Notebook: substitutions in a 66-residue minibinder against Proteophosphoglycan

The target is Proteophosphoglycan, in a sequence that may be only one domain of the protein.

Target sequence: MSNVELKGLSEAASFQTAQASLPPVHTWSPPFCGDMDLVIKANGEWFHEGGKIKRSAMVAMFSRILWFEAGEYFLVTPVEKVRIQVEDAPFLVTEWRWIETEYGQAIEFKTHTDDVLILGVDCDLWMDFFKGEERPYISMRYGMKALVRRNAFYGLAESLERVETSKGTGMGVISAGKSYLLMEDE

Starting design, the binder: MKYDIKDEGIAKYVIEDDLGLKGNKDFDKILNSSQMKELAKILISAIEKGESKSLLSRFFDFVLKQ

This is the structural model for those sequences.
Amino acid sequence: MSNVELKGLSEAASFQTAQASLPPVHTWSPPFCGDMDLVIKANGEWFHEGGKIKRSAMVAMFSRILWFEAGEYFLVTPVEKVRIQVEDAPFLVTEWRWIETEYGQAIEFKTHTDDVLILGVDCDLWMDFFKGEERPYISMRYGMKALVRRNAFYGLAESLERVETSKGTGMGVISAGKSYLLMEDE
Amino acid sequence: MKYDIKDEGIAKYVIEDDLGLKGNKDFDKILNSSQMKELAKILISAIEKGESKSLLSRFFDFVLKQ
């Protein structure tokens, strides 16, 4: 087995292990316990009762119990469900890279909470508006989304190419054999 | 509730099971044993008294004070 093949297998195993560590939030049915004063900013920072949570490990750990239902965000444990506030998206994509998959070359996204998702396999990518500004998002678990950080998205711009999709034609990216329209022709 | 938590092992169980943090490798980086025992006493007291403030909010309050 070549060094390239060994590296590819190691990366795939690492990716799979990270995803398998998520708690089974979808199986918990706790009572709703009201609102918690927790605000997740669009830049990925968390504030509890006005105090910034400085420990990234804490943000990453509790991001794994985030829940989304009927347009509202929650933290869910086996014993309680509390409503929180999210400014735009609860996750922030900070990095991306090209990887090789069984479906071809693909874009791998990584969030500030150490979630790893493969575009075209684990998630979708689209543009949408927030307060009049168009922003890039990817899909996350349970109907949530991640905002793609501006500098990460600009880095992706070097990979833009002509695409044709059911939504239209324009500039976009191709990942795992799927096309994602980002800048539609007029 | 169903736990009589008087030692560190049972205190860790309440935090991990009731807050859904079981199996998270980063948890030990946030709190040491003494802090976990202190937090567990706070959470157990809140449960026994039927206090309305969530266990998650109390966890966050405690950690931010450290």

Every structure and every binding outcome below was computed by a structure prediction model; nothing was measured in an assay.

1. The first mutant combined two substitutions in the binder, leucine 19 to asparagine in helix 1 and serine 54 to tryptophan in a loop. It was predicted to bind far worse than the starting design, which stayed the best design so far. Leu19 had only light contact with the target's Ile65, Thr77 and Pro78, and Ser54 with the target's Glu80 and Val82. The model settled on no reliable pose for the mutant, so its new contacts cannot be read. Asparagine offers less to a nonpolar neighbor than leucine, and tryptophan is far bulkier than serine; either may have hurt, and the pair cannot be separated.

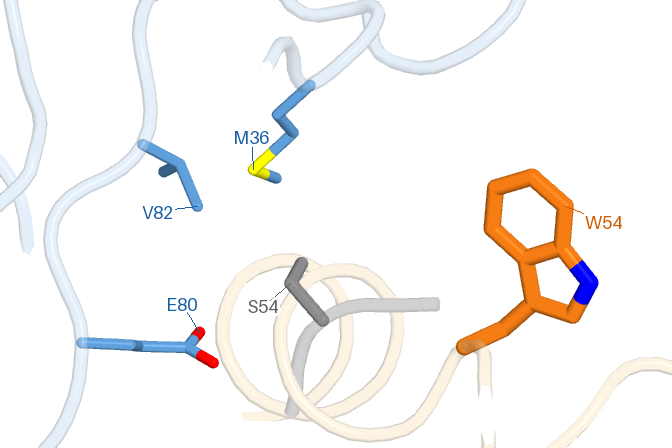
Serine 54 to tryptophan, laid onto the earlier design's pose, with the old side chain in gray, the new one in orange and the target's Met36, Glu80 and Val82 in blue. In every panel, a dashed line is a polar contact in that particular model; the discussion ignores those that don't recur across predictions.

2. Leucine 21 to alanine and lysine 53 to arginine, both in binder loops, came next. Predicted binding was weaker, and neither substitution was kept. Leu21 had sat against the target's Met61 and Phe62, while Lys53 formed a salt bridge with the target's Glu49. Arginine keeps the positive charge, whereas alanine gives up most of leucine's nonpolar surface, so the loss at position 21 is the likelier cause. That remains an inference, since the mutant had no dependable pose.

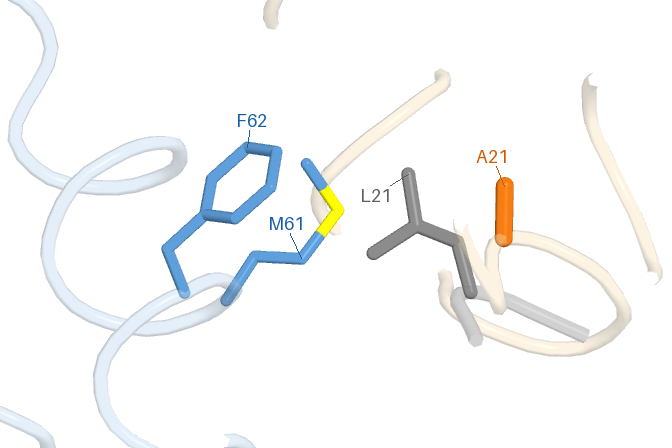
Leucine 21 to alanine, laid onto the earlier design's pose, beside the target's Met61 and Phe62.

3. This mutant carried leucine 19 to arginine in helix 1 and aspartate 61 to tyrosine in helix 3. The calculation ranked it lower than the best design so far, which was left unchanged. Asp61 had been close to the target's Glu49, a pairing of like charges, so removing its charge might have been expected to help. Any such gain did not show in the total. Arginine at position 19 puts a charge where leucine had lightly touched mostly nonpolar residues, which may have cost more, but no trustworthy pose was available to check.

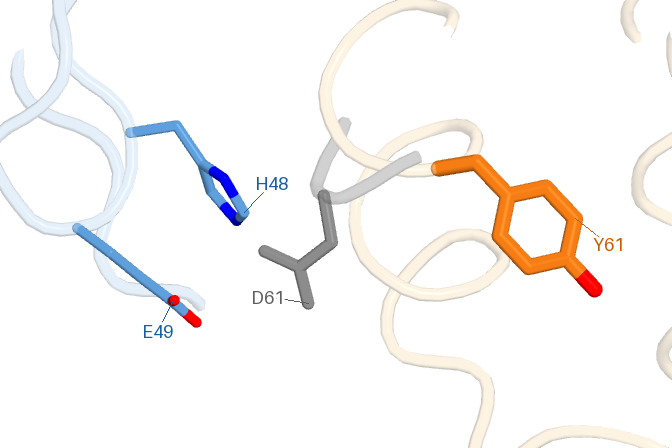
Aspartate 61 to tyrosine, near the target's His48 and Glu49.

4. A single substitution followed, isoleucine 30 to tyrosine in a binder loop. It was predicted to impair binding, and isoleucine stayed. The Ile30 side chain had nestled against the target's Ala57, Met58 and Met61, while its backbone hydrogen-bonded to the target's Arg55. Tyrosine is larger and carries a polar hydroxyl, so it probably suits this nonpolar spot less well. Because nothing else changed, the loss belongs to this position, though the mutant's own contacts could not be resolved.

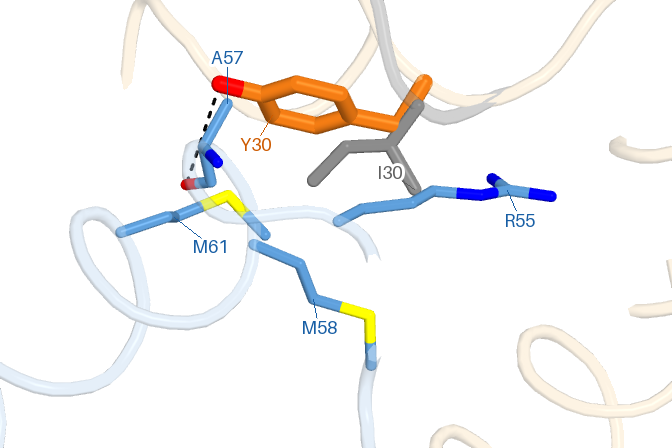
Isoleucine 30 to tyrosine, with the target's Arg55, Ala57, Met58 and Met61.

5. Leucine 19 to glycine was paired with phenylalanine 60 to leucine in helix 3. The mutant was strongly disfavored by the calculation, and the best design so far stood. Phe60 had one of the broadest sets of contacts in the binder, reaching the target's Met36, Leu38, Trp46, His48, Ile53, Met58 and Phe62. Leucine is nonpolar too, but smaller and without an aromatic ring, so it may fill that space poorly. Glycine also removed the whole side chain at position 19, and the pair hides each share.

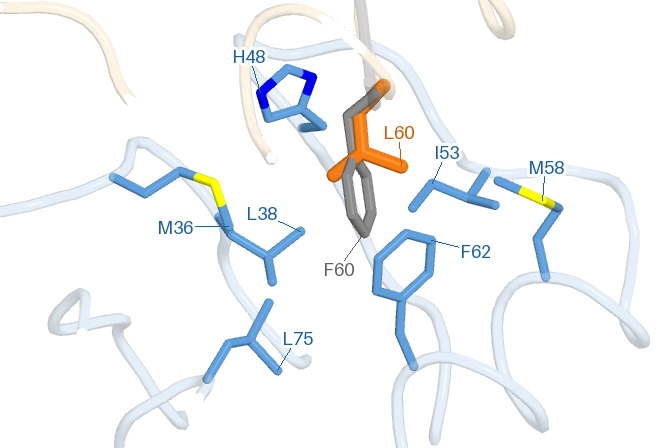
Phenylalanine 60 to leucine, with the target's Met36, Leu38, His48, Ile53, Met58, Phe62 and Leu75.

6. Two neighbors in helix 3 changed together: phenylalanine 59 to tyrosine and phenylalanine 60 to lysine. Expected binding was far weaker, and both phenylalanines were retained. Phe59 had contacted the target's Met58, Met61 and Phe62, and Phe60 the broad pocket described above. Lysine brings a positive charge into that largely nonpolar pocket, a plausible main cause. Tyrosine 59 is the milder change, but its own effect was not isolated, and no firm pose emerged.

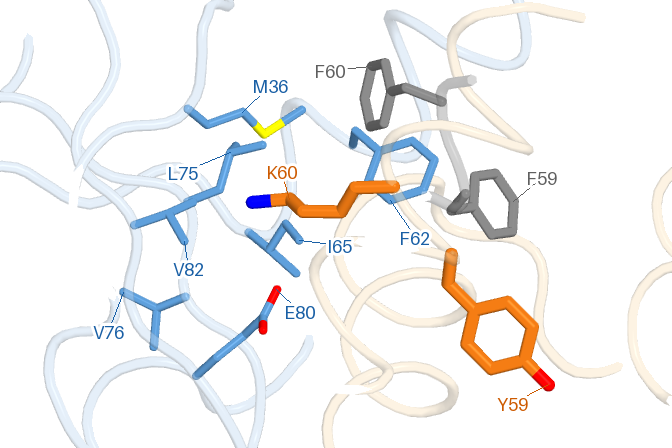
Phenylalanine 59 to tyrosine and phenylalanine 60 to lysine, laid onto the earlier design's pose, with the target's Met36, Phe62, Ile65, Leu75, Val76, Glu80 and Val82.

7. Here leucine 21 became glutamate and serine 54 became lysine, both in loops. The mutant ranked far lower and was set aside. Leu21 had been in contact with the target's Met61 and Phe62, and a charged glutamate is a poor match for two nonpolar side chains. Lysine 54, near the target's Glu80, could in principle have found an opposite charge; if it did, that was not enough. The model offered no reliable pose to settle the point.

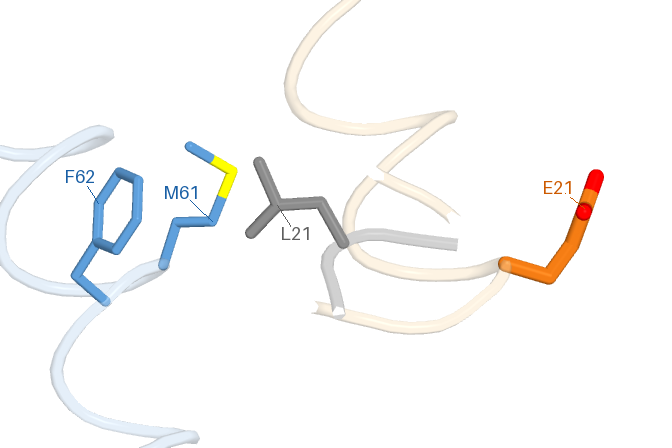
Leucine 21 to glutamate, laid onto the earlier design's pose, beside the target's Met61 and Phe62.

8. Lysine 53 to leucine was joined by leucine 56 to arginine in helix 3. Predicted binding fell by a large margin, so the best design so far was unchanged. Lys53 had paired with the target's Glu49, and leucine cannot form a salt bridge. Leu56 had lain against the target's Met36, Phe62, Leu75, Thr77 and Glu80, with its backbone hydrogen-bonded to Glu80. Arginine places a charge among mostly nonpolar neighbors. Both changes look unfavorable on paper, but their shares are unknown.

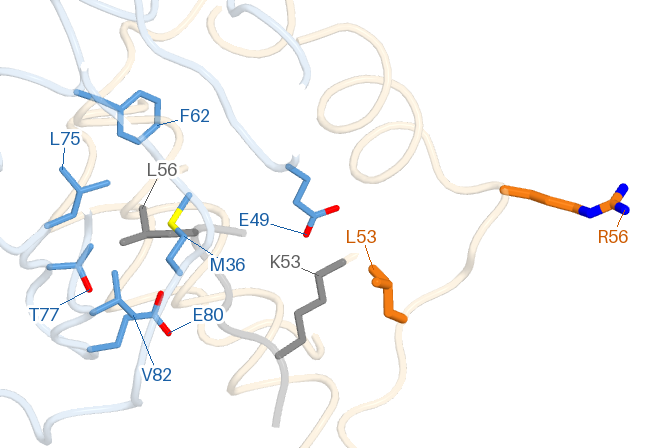
Lysine 53 to leucine and leucine 56 to arginine, laid onto the earlier design's pose, with the target's Met36, Glu49, Phe62, Leu75, Thr77, Glu80 and Val82.

9. This mutant paired leucine 19 to valine with phenylalanine 60 to tyrosine. It, too, was expected to be a much weaker binder, and was not carried forward. Valine is only slightly smaller than leucine, and position 19 had only light contacts. Tyrosine keeps the aromatic ring of Phe60 but adds a hydroxyl, which may be unwelcome among the target's mostly nonpolar residues there. With no settled pose, that reading stays tentative.

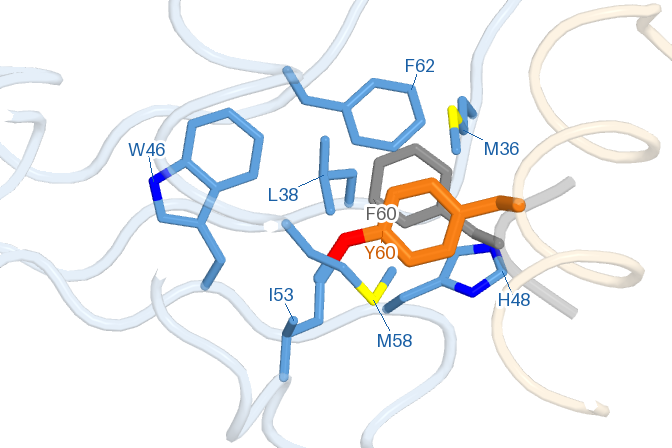
Phenylalanine 60 to tyrosine, with the target's Met36, Leu38, Trp46, His48, Ile53, Met58 and Phe62.

10. One substitution was made, asparagine 24 to aspartate in a binder loop. It was predicted to improve binding greatly and became the best design so far. Asn24 had touched only the target's Met61. Asp24 kept that contact and added a salt bridge with the target's Arg64. The binder's Asp26 also gained a salt bridge with Arg64 and a contact with the target's Ala57, although Lys25 now lay near Arg64 with like charge and Ser57 lost its hydrogen bond to the target's His48. The new negative charge facing an arginine is the likeliest reason for the gain.

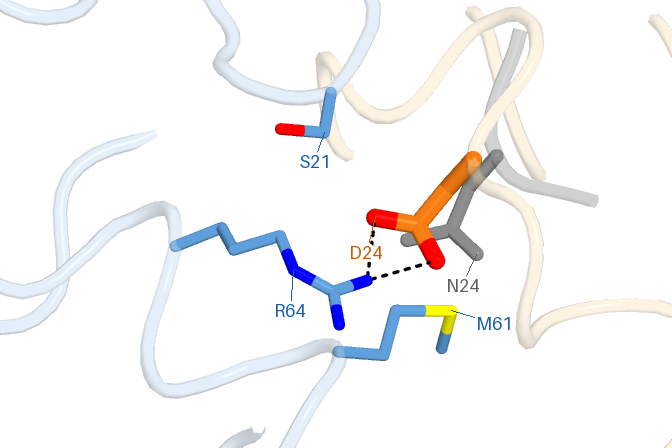
Asparagine 24 to aspartate, with the target's Ser21, Met61 and Arg64.

11. The new Asp24 was changed to glutamate, together with leucine 56 to phenylalanine. The mutant ranked far lower, and Asp24 and Leu56 both stayed. Glutamate has the same charge as aspartate but a longer side chain, so it may not have met Arg64 as well. Phenylalanine is bulkier than leucine and may not have fitted beside the target's Met36, Phe62, Leu75 and Thr77. No dependable pose shows which mattered more.

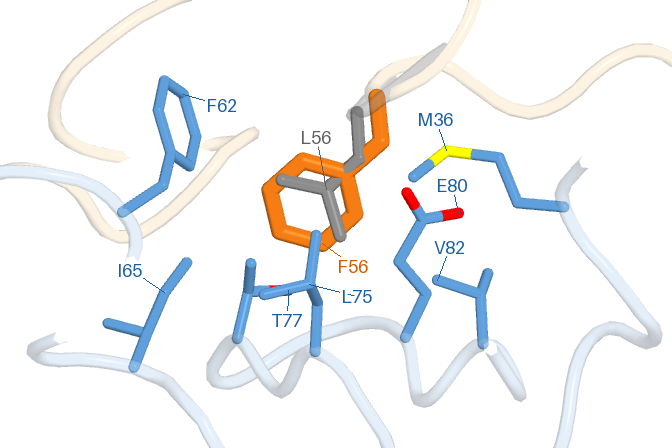
Leucine 56 to phenylalanine, with the target's Met36, Phe62, Ile65, Leu75, Thr77, Glu80 and Val82.

12. Isoleucine 10 to valine, in helix 1, was tested alone. Predicted binding was about the same, and the substitution was not adopted. Neither side chain had a steady contact with the target, and the two are similar in size and polarity, so little change is unsurprising.

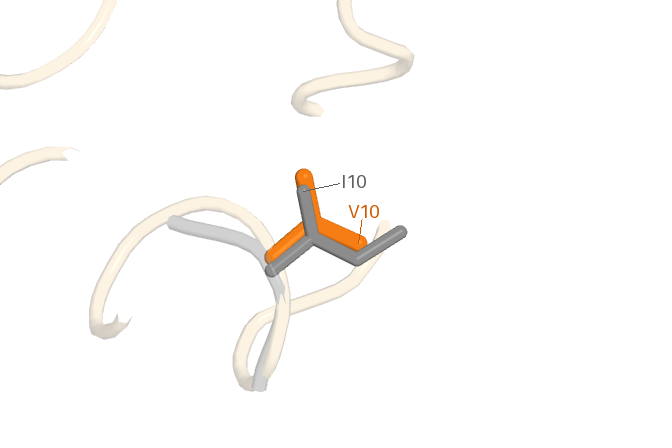
Isoleucine 10 to valine, with no target residue close enough to be drawn.

13. Glycine 20 to alanine, in a loop, was another single change. It was predicted to impair binding severely, so glycine stayed. Alanine actually gained contact with the target's Trp28 and Pro78, which glycine had only grazed. Elsewhere, however, the binder's Asp26 and Lys29 lost their contacts with the target's Ala57, and Lys25 moved away from Arg64. The added methyl group may have shifted the loop, though the listed losses seem modest for so large a drop.

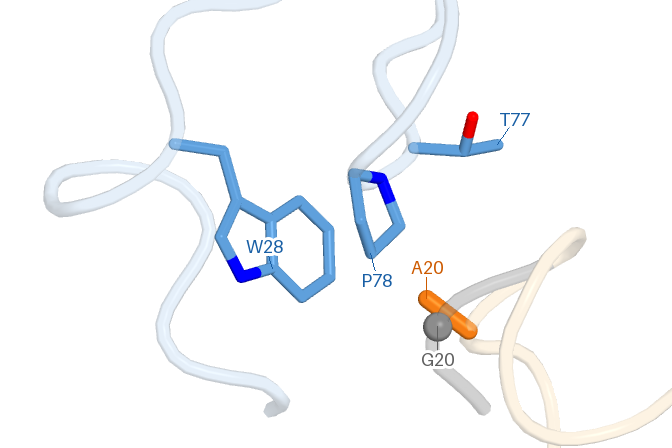
Glycine 20 to alanine, with the target's Trp28, Thr77 and Pro78.

14. Two helix 3 substitutions were combined: leucine 56 to isoleucine and leucine 64 to aspartate. Predicted binding was stronger, and both were carried forward. Ile56 kept every contact of Leu56, including the backbone hydrogen bond to the target's Glu80. Asp64 touched the target's His48 and Ile53 more lightly than Leu64 had, and the binder's Phe60 lost contact with Leu75. These contacts do not explain the improvement, nor do they show which substitution brought it.

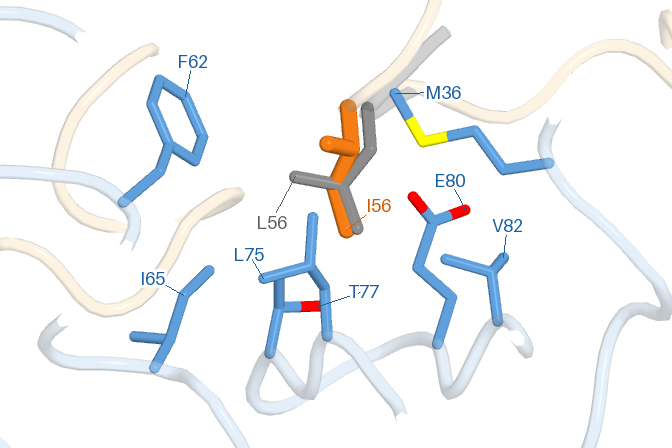
Leucine 56 to isoleucine, with the target's Met36, Phe62, Ile65, Leu75, Thr77, Glu80 and Val82.

15. Aspartate 17 to phenylalanine, in helix 1, was made alone. The calculation disfavored it, and aspartate was kept. Both side chains made only slight contact with the target's Pro78, so the contacts give no reason for the loss.

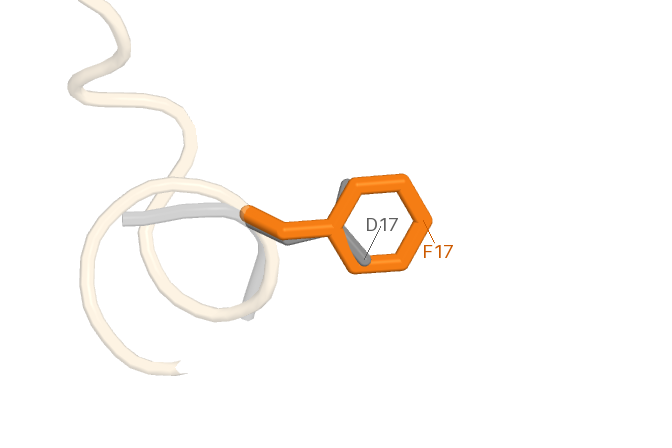
Aspartate 17 to phenylalanine, with no target residue close enough to be drawn.

16. In the loop that carries Asp24, lysine 25 became proline and aspartate 26 became leucine. The mutant was expected to be a weaker binder, and neither change was retained. Lys25 had formed a salt bridge with the target's Asp114, and Asp26 one with Arg64. Proline 25 had no steady contact, while leucine 26 rested on the target's Ala60 and Met61. The nonpolar contact gained probably did not repay the two lost salt bridges.

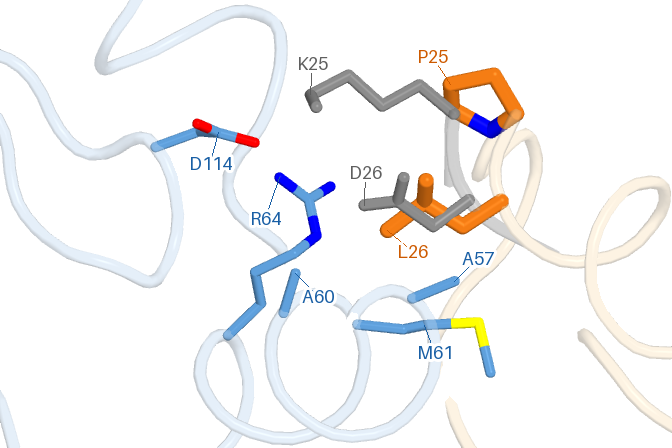
Lysine 25 to proline and aspartate 26 to leucine, with the target's Ala57, Ala60, Met61, Arg64 and Asp114.

17. Glycine 9 to alanine in helix 1 was combined with serine 57 to glutamine in helix 3. The mutant ranked higher than the best design so far and replaced it. Position 9 had no steady target contact before or after. Ser57 had hydrogen-bonded to the target's His48; the longer Gln57 kept that bond and added one to Glu49. Phe60 regained contact with Leu75, while Lys53 lost its salt bridge with Glu49. The extra hydrogen bond may have helped, but a contribution from alanine 9 cannot be excluded.

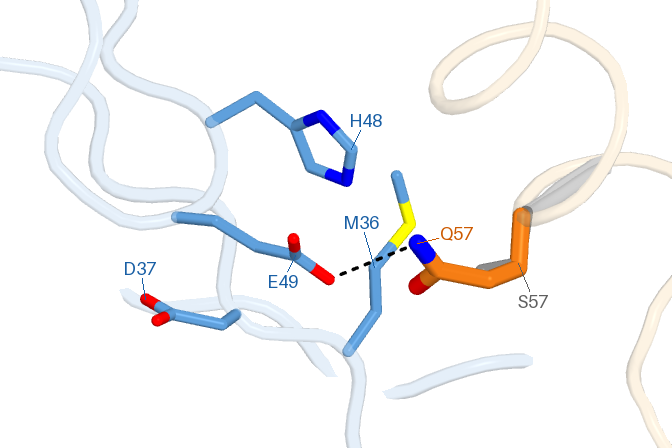
Serine 57 to glutamine, the old binder laid onto the new pose, with the target's Met36, Asp37, His48 and Glu49.

This mutant was the best design overall, and its predicted binding was far stronger than that of the starting design. It carries alanine 9, aspartate 24, isoleucine 56, glutamine 57 and aspartate 64.

Final design: MKYDIKDEAIAKYVIEDDLGLKGDKDFDKILNSSQMKELAKILISAIEKGESKSLIQRFFDFVDKQ

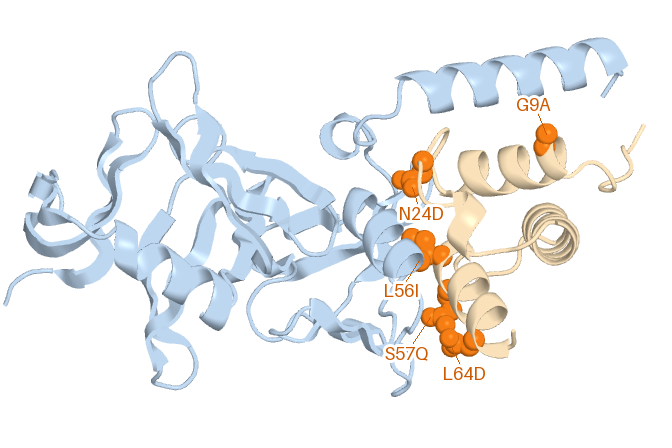
The whole final complex, with the target in pale blue, the binder in pale orange and the side chains that differ from the start as orange spheres.

What the predictions favor against this target is a nonpolar core with well-placed charges beside it. In the core, Phe60 reaches the target's Met36, Leu38, Trp46 and Met58, among others; leucine, lysine and tyrosine there all appeared in much weaker mutants, though always with a second change. Ile30 suits the surface formed by Ala57, Met58 and Met61, and tyrosine alone was worse. Position 56 seems to want a nonpolar side chain of moderate size: isoleucine was in an improved pair, arginine and phenylalanine in poor ones. Leucine at 21 also looks worth keeping, with the same caution about paired changes.

At the edge, aspartate at 24 is the clearest gain, facing the target's Arg64. Lys25 and Asp26 add salt bridges to Asp114 and Arg64, and losing both together was costly. Glutamine at 57 can reach His48 and Glu49. The predictions advise against placing charge in the nonpolar core, and against altering Gly20, where even alanine was harmful.